# A minibinder against a Moorena calcium-binding protein

The target is a calcium-binding protein from Moorena, possibly a single domain of it, with this sequence: MPGESFGNNQLNGNGGNDIINGGNGDDVLNGGSEADTIVSNDGDDLLNGNGGNDILASLGGNNTLTGSSDSEIFNVGDGDDIIFGNGGDDTIFSGEGLDQVFLGTGAAEVFLSTGEGFDTIYNFDLNQATFELGSGLDFGSLDFSDTSQGVEIASNGDLLAVVVGVQASQIDNPNFFI

The starting design is a 68-residue minibinder: SEELLFTVPFPEQYFEKNLAHLREIREQNPDDSSLVVEENSAVLRIGEYRMEIVLDDEGVVYLTAYRR

Here is the predicted structure of the unmutated complex.
Amino acid sequence: MPGESFGNNQLNGNGGNDIINGGNGDDVLNGGSEADTIVSNDGDDLLNGNGGNDILASLGGNNTLTGSSDSEIFNVGDGDDIIFGNGGDDTIFSGEGLDQVFLGTGAAEVFLSTGEGFDTIYNFDLNQATFELGSGLDFGSLDFSDTSQGVEIASNGDLLAVVVGVQASQIDNPNFFI
Amino acid sequence: SEELLFTVPFPEQYFEKNLAHLREIREQNPDDSSLVVEENSAVLRIGEYRMEIVLDDEGVVYLTAYRR
């Protein structure tokens, strides 16, 4: 299993269940097959799960996290991050910042919470995807507004998400919120 | 002793999802791992690594990894 290093690195787990720590610096981390745990700290990192049900976590910086058609857990910290779920039953905790989340077909769960920034969500599967509401939020507290981009979801003036390509009439429904 | 590799916080709701991840690793390594599960924590040992999840009193789940 590859370990932590300093500077800009490329770490590959390949097969097996790998624990990959990119450390600081701008890193490229690849899990490979099977369930991997891939973590980077600061820096602008590229994390690839590639296959298996992975955990992909970055703690800071502007990162790009790419899953597969399997079920991944994404945790991005602060910063402006990009998440490619690529389908599957993903779980997405995007933190603060201006994040872009590309889901795909499947029962993805996107965690919404108050804080600085908001998520822009693409390819929301109206048949299977849902939102998990963080502390202090419930469906009744949400405001839905149609815009040219999609639906803005807010709570008490705090913009939580923009769901692209969707109208409020399609998503203003408690069944999407758990 | 052990070298801390990382600690990653998750919302309380993610305890079971993190636990499922550890269980999958355990199942894929039946001869080279062990998993101990308690009400608010779990510890996976695999090779030179120890991974733990802990749900604390503040409602935060910490995924932590160590290397021997």

## The site

The site lies mainly across the target's strands, which expose the nonpolar side chains of Ile19, Val39, Ile55, Ala57, Ile73, Phe93 and Phe111. Polar groups lie among and around them, including Asn21, Thr37, Asn75, Thr91, Glu109 and Glu132 in the strands and Asn17 and Asn53 in loops. The binder meets this surface with strand 1 and helix 1, and with side chains from strands 4 and 5.

All structures and changes in binding described here come from computation, not from experiment. Each mutant is compared with the parent, meaning the best design up to that point.

## Strand 1 and helix 1

Replacing the binder's Phe10 with Ala makes predicted binding weaker. In the parent, this strand 1 ring rests against the target's Ile73 and Asn75, whereas alanine only grazes Asn75. The binder's Val8 also loses contact with Asn75, while its Tyr14 picks up that residue and forms hydrogen bonds to the backbone of the target's Phe74 and Phe93. These new contacts apparently do not make up for the surface lost with the ring. The starting design remains the parent.

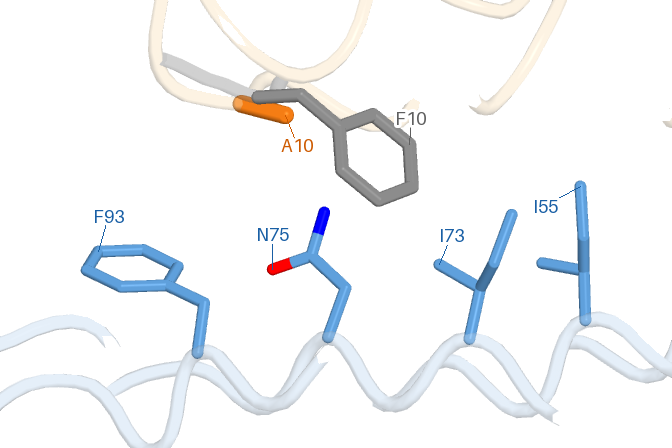
Phe10 to Ala, with the old side chain in gray, the new one in orange and the target's Ile55, Ile73, Asn75 and Phe93 in blue. In every panel, a dashed line is a polar contact in that particular model; the text follows the consensus of the predictions, so the two can differ.

With Pro11 to Phe, the next position along strand 1, the binder is predicted to bind far more weakly. Both side chains lie against the target's Phe93 and Phe111, and the only contact lost is between the binder's Tyr14 and Phe93. That change alone hardly explains so large a drop. Proline is compact and restricts the backbone just before helix 1, so a bulky ring may disturb the local shape even while reaching the same partners. Pro11 stays.

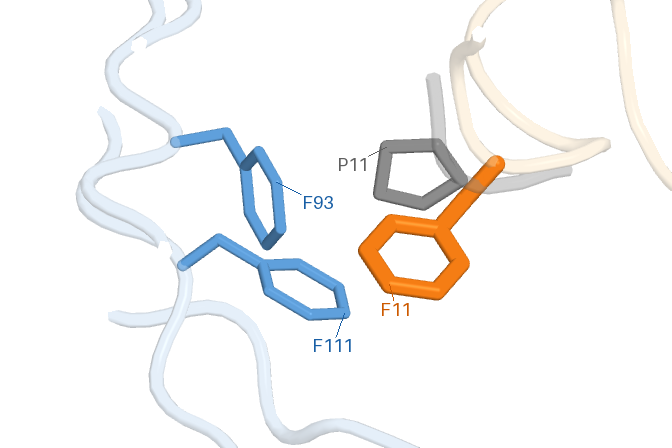
Pro11 to Phe, beside the target's Phe93 and Phe111.

Lys17 to Leu, in the binder's helix 1, causes a large decrease in predicted affinity. The parent's lysine lies along the target's Thr91 and forms a salt bridge with Glu109. The mutant cannot be placed on the target with confidence, so its contacts are unknown. Leucine has no charge to offer Glu109, which makes loss of the salt bridge a likely cause, and the replacement is dropped.

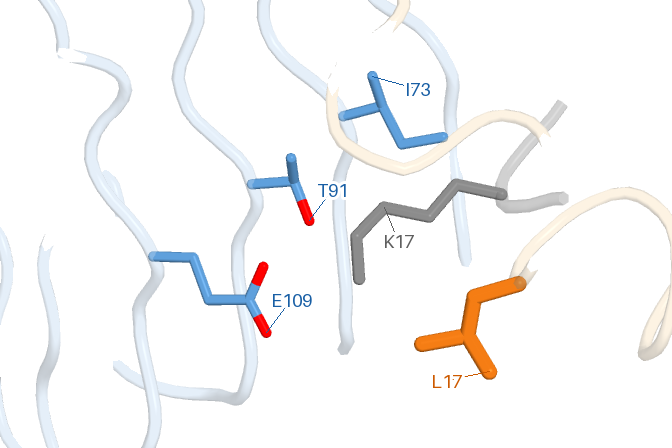
Lys17 to Leu, with the mutant laid onto the parent's pose near the target's Ile73, Thr91 and Glu109.

One mutant combines Gln13 to Leu, Asn18 to Phe and Gln28 to Asn, all in helix 1, and the predicted effect is strongly negative. In the parent, Gln13 touches the target's Glu132, Asn18 just brushes Ile55 and Ile73, and Gln28 both lies against and hydrogen-bonds to Asn17. No reliable complex emerges for the mutant. Leucine could be a poor neighbor for an acidic group, phenylalanine could crowd the isoleucines, and asparagine could be too short to reach its partner. The three effects cannot be separated, and none of the replacements is kept.

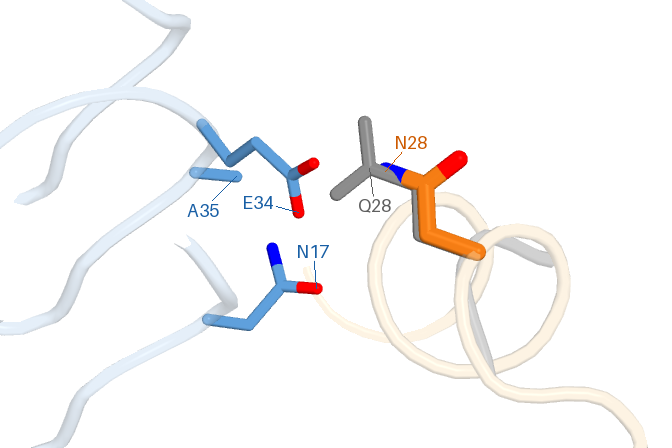
Gln28 to Asn, near the target's Asn17, Glu34 and Ala35.

Predicted binding is stronger with Tyr14 to Phe. This helix 1 ring sits against the target's Ile73, Thr91, Phe93 and Phe111 both before and after the replacement, which removes only a hydroxyl group. Elsewhere, the binder's Gln13 gains contact with Phe111 and its Val8 loses contact with Asn75. The parent's tyrosine makes no steady hydrogen bond to the target, so a plain ring probably suits this largely nonpolar patch by avoiding the cost of burying an unpaired polar group. This mutant becomes the parent.

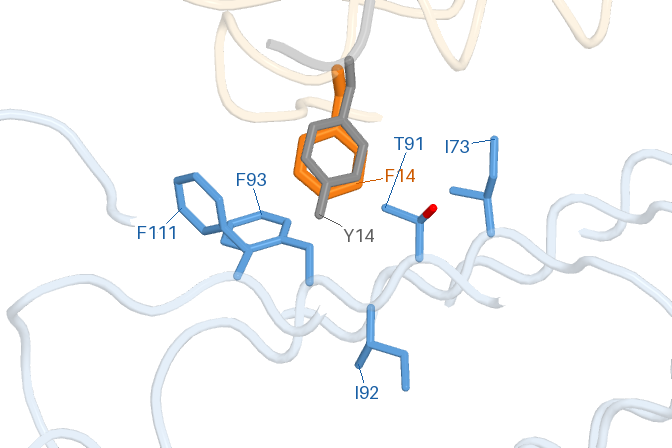
Tyr14 to Phe, among the target's Ile73, Thr91, Ile92, Phe93 and Phe111.

Shortening the binder's Glu16 to Asp leaves predicted affinity essentially unchanged. Neither side chain at this helix 1 position keeps a contact with the target, and the negative charge is conserved. The binder's Gln28 no longer lies as closely against the target's Asn17, with no evident consequence. The parent keeps Glu16.

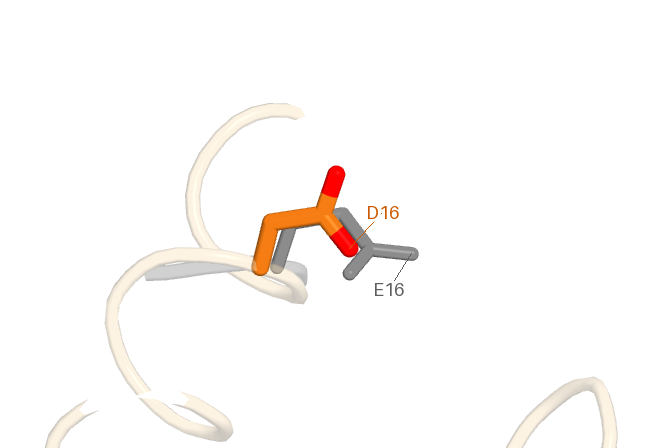
Glu16 to Asp, with no target residue close enough to be shown.

## The binder's sheet

Tyr49 to Asp, in strand 4, gives a mutant that is predicted to bind much more weakly. The parent's tyrosine covers the target's Ile19, and the mutant's position on the target is too uncertain to read contacts from. Aspartate is short and charged, so it is probably a poor partner for an isoleucine. It also tends to be unfavorable in strands and might unsettle the binder's own sheet. Tyr49 is retained.

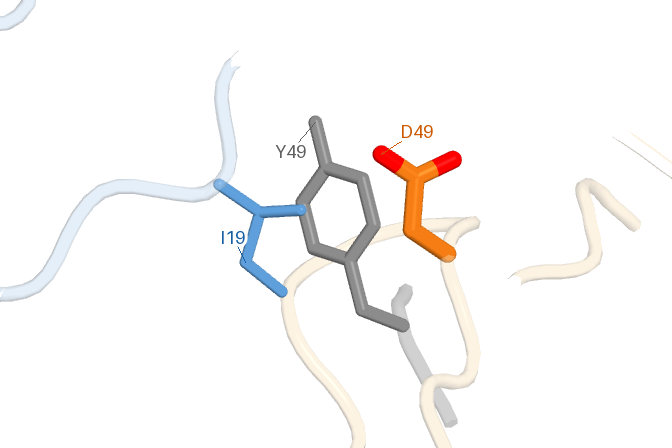
Tyr49 to Asp, with the mutant laid onto the parent's pose beside the target's Ile19.

For Glu38 to Gly, in the binder's strand 2, the predicted effect is roughly neutral. Neither residue has a lasting contact with the target, which may be why even removing the whole side chain makes so little difference. The replacement is not carried forward.

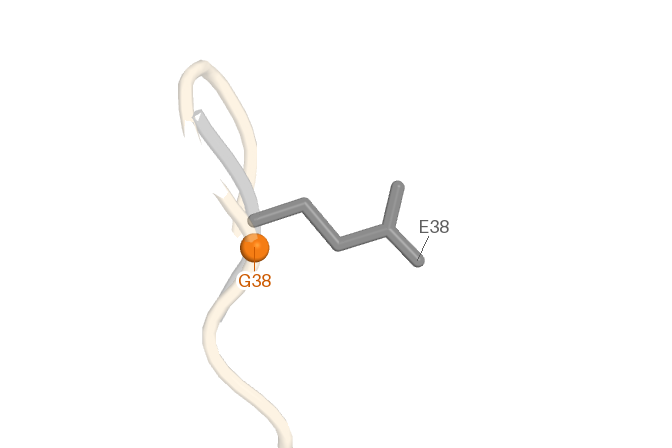
Glu38 to Gly, at a position with no target residue near enough to draw.

Predicted affinity decreases when the binder's Leu63 becomes Thr. Leucine extends from strand 5 to the target's Ile55, while the shorter, more polar threonine keeps no steady contact. The binder's Val8 regains the target's Asn75, and its Gln13 loses Phe111. The simplest reading is that Ile55 is best met by a nonpolar side chain long enough to reach it. The parent is unchanged.

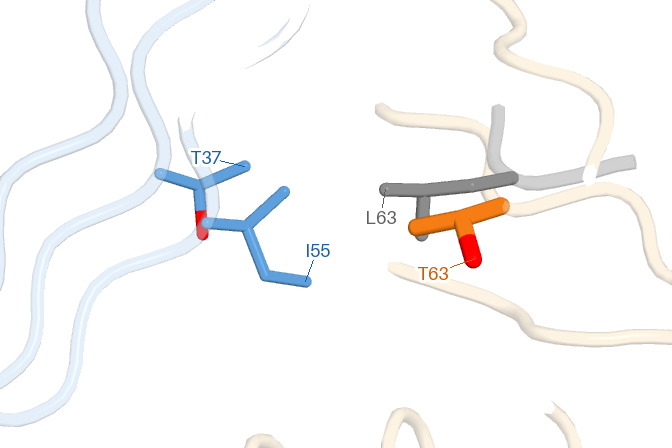
Leu63 to Thr, near the target's Thr37 and Ile55.

## Helix 1 and the strands around it

Together, Asn18 to Ile, Ile46 to Leu and Val60 to Ile give a binder that is predicted to bind more tightly. In helix 1, Asn18 makes only glancing contact with the target's Ile55 and Ile73, whereas Ile18 settles against Ile55. In strand 3, Leu46 just reaches the target's Asn17, where Ile46 has no steady contact, and position 60 in strand 5 has none with either residue. The binder's Leu5 also comes to rest on the target's Asn21.

The new pairing of isoleucines is a plausible source of the gain, but the other two replacements could help through the binder's own packing, and no mutant tests any of the three alone. All are carried into the new parent.

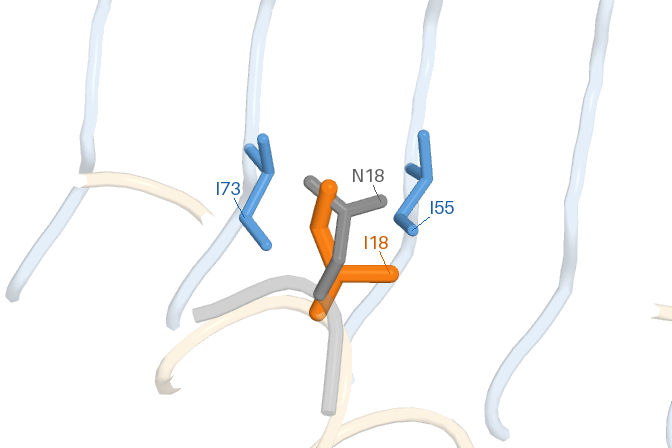
Asn18 to Ile, beside the target's Ile55 and Ile73.

Phe6 to Met, in strand 1, has a negative predicted effect. The ring spans the target's Ile19, Asn21 and Val39. Methionine keeps the two nonpolar partners but loses Asn21, and the binder's Leu5 also stops lying against that residue. A narrow, flexible chain probably covers this stretch less well than a flat ring, and Phe6 stays.

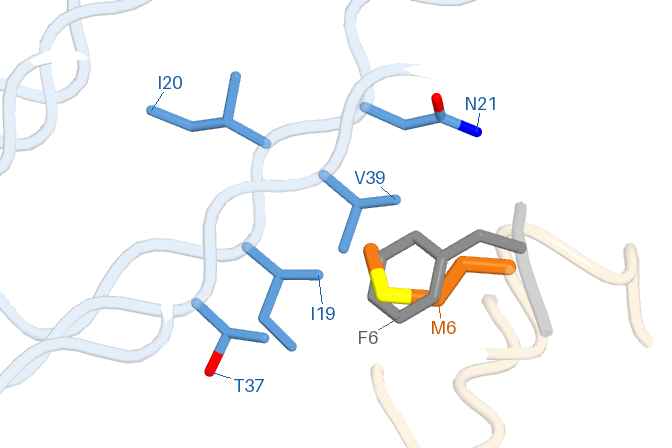
Phe6 to Met, near the target's Ile19, Ile20, Asn21, Thr37 and Val39.

Predicted binding is about the same after Arg23 to Glu in helix 1. Although the charge is reversed, neither side chain engages the target steadily, so the interface seems insensitive to charge here. The parent keeps Arg23.

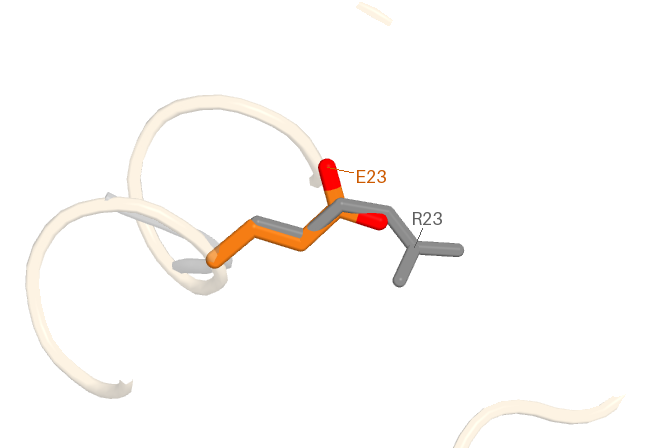
Arg23 to Glu, with no target residue within drawing distance.

## Pro11 and other contact positions

Combining Pro9 to Met, Pro11 to Phe and Met51 to Leu lowers predicted affinity sharply. Position 9 keeps its backbone hydrogen bond to the target's Asn75, and position 11 still meets Phe93 and Phe111. In strand 4, Leu51 holds on to the target's Ile19 but loses the contact that methionine makes with Thr37, and the binder's Leu5 no longer rests on Asn21. Pro11 to Phe is strongly unfavorable alone in the starting design and could account for the result, so the other two replacements cannot be judged. None is adopted.

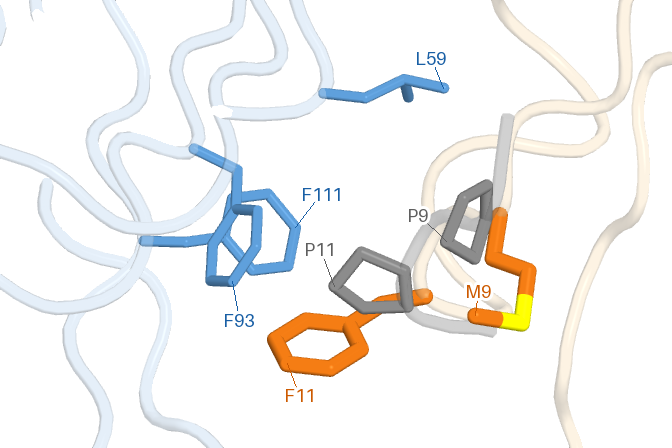
Pro11 to Phe and Pro9 to Met, with the target's Leu59, Phe93 and Phe111.

A mutant carrying Pro11 to Phe, His21 to Ser and Met51 to Tyr is predicted to bind far more weakly. In the parent, His21 of helix 1 nestles against the target's Ala35, Asp54 and Ile55, and hydrogen-bonds to Thr37 and to the backbone of Asp36 and Asn53. Pro11 lies on Phe93 and Phe111, and Met51 on Ile19 and Thr37. The prediction finds no dependable arrangement for the mutant. Serine is probably too small to reproduce the histidine's network, and tyrosine may be awkward at position 51, but Phe11 again prevents assigning the loss. The parent stands.

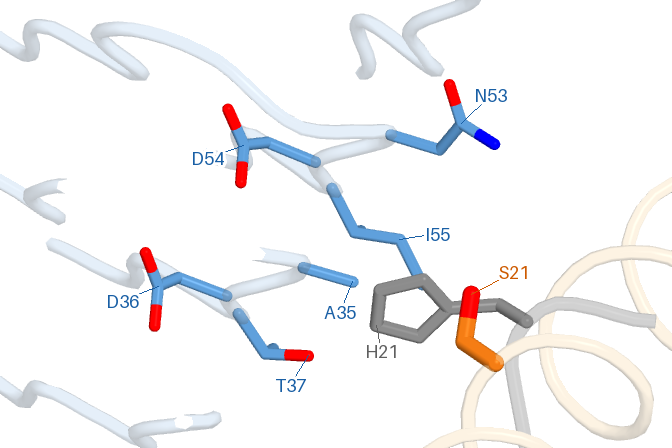
His21 to Ser, among the target's Ala35, Asp36, Thr37, Asn53, Asp54 and Ile55.

With Pro9 to Leu, Pro11 to Phe and Phe14 to Tyr, predicted binding is much weaker. Leu9 preserves the backbone hydrogen bond to the target's Asn75, and Phe11 the contacts with Phe93 and Phe111. Tyr14 keeps Thr91 and Phe111 but loses Ile73 and Phe93. The binder's Gln13 gains a hydrogen bond to the target's Glu132, while its Leu5 and Val8 lose side-chain contact with Asn21 and Leu59, respectively. The result fits the single replacements at positions 11 and 14 and says little about Leu9. This mutant is also set aside.

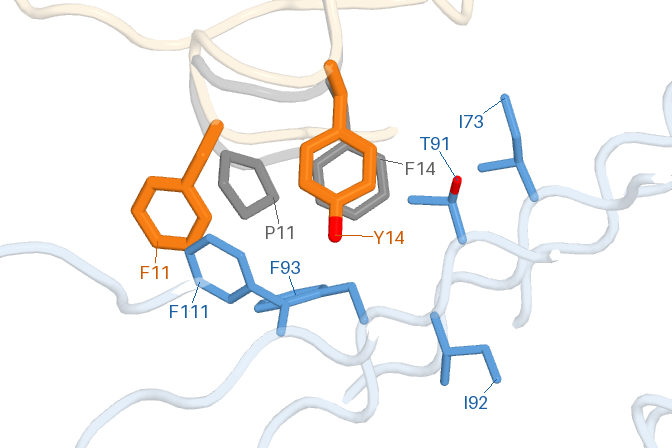
Phe14 to Tyr and Pro11 to Phe, near the target's Ile73, Thr91, Ile92, Phe93 and Phe111.

## The resulting interface

The best design differs from the start by Tyr14 to Phe, Asn18 to Ile, Ile46 to Leu and Val60 to Ile. It is predicted to bind far more tightly than the starting design, and its interface is modelled with confidence.

Its sequence is: SEELLFTVPFPEQFFEKILAHLREIREQNPDDSSLVVEENSAVLRLGEYRMEIVLDDEGIVYLTAYRR

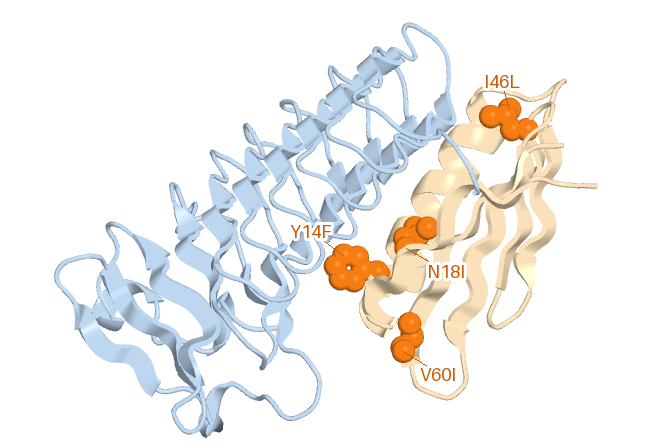
The whole final complex, with the target in pale blue, the binder in pale orange and the side chains that differ from the start as orange spheres.

The predictions favor a binder that covers the target's exposed strands with well-fitted nonpolar side chains. The patch formed by the target's Ile73, Thr91, Phe93 and Phe111 prefers phenylalanine to tyrosine at binder position 14, with a compact proline at 11. Rings at binder positions 6 and 49 cover the target's Ile19, and another at 10 lies on Asn75. The target's Ile55 is met by the binder's Leu63 and Ile18, although the latter is supported only as part of a combination.

Among the polar contacts, the predictions favor keeping the binder's Lys17 opposite the target's Glu109. The binder's His21 network and its strand 1 backbone hydrogen bonds to the target's Asn21 and Asn75 persist in the best design, though their contributions are not isolated. Binder positions 16, 23 and 38 tolerate the replacements tried, without gain. The changes to avoid are phenylalanine at 11, an uncharged leucine at 17, and smaller, narrower or more polar side chains at 6, 10, 49 and 63.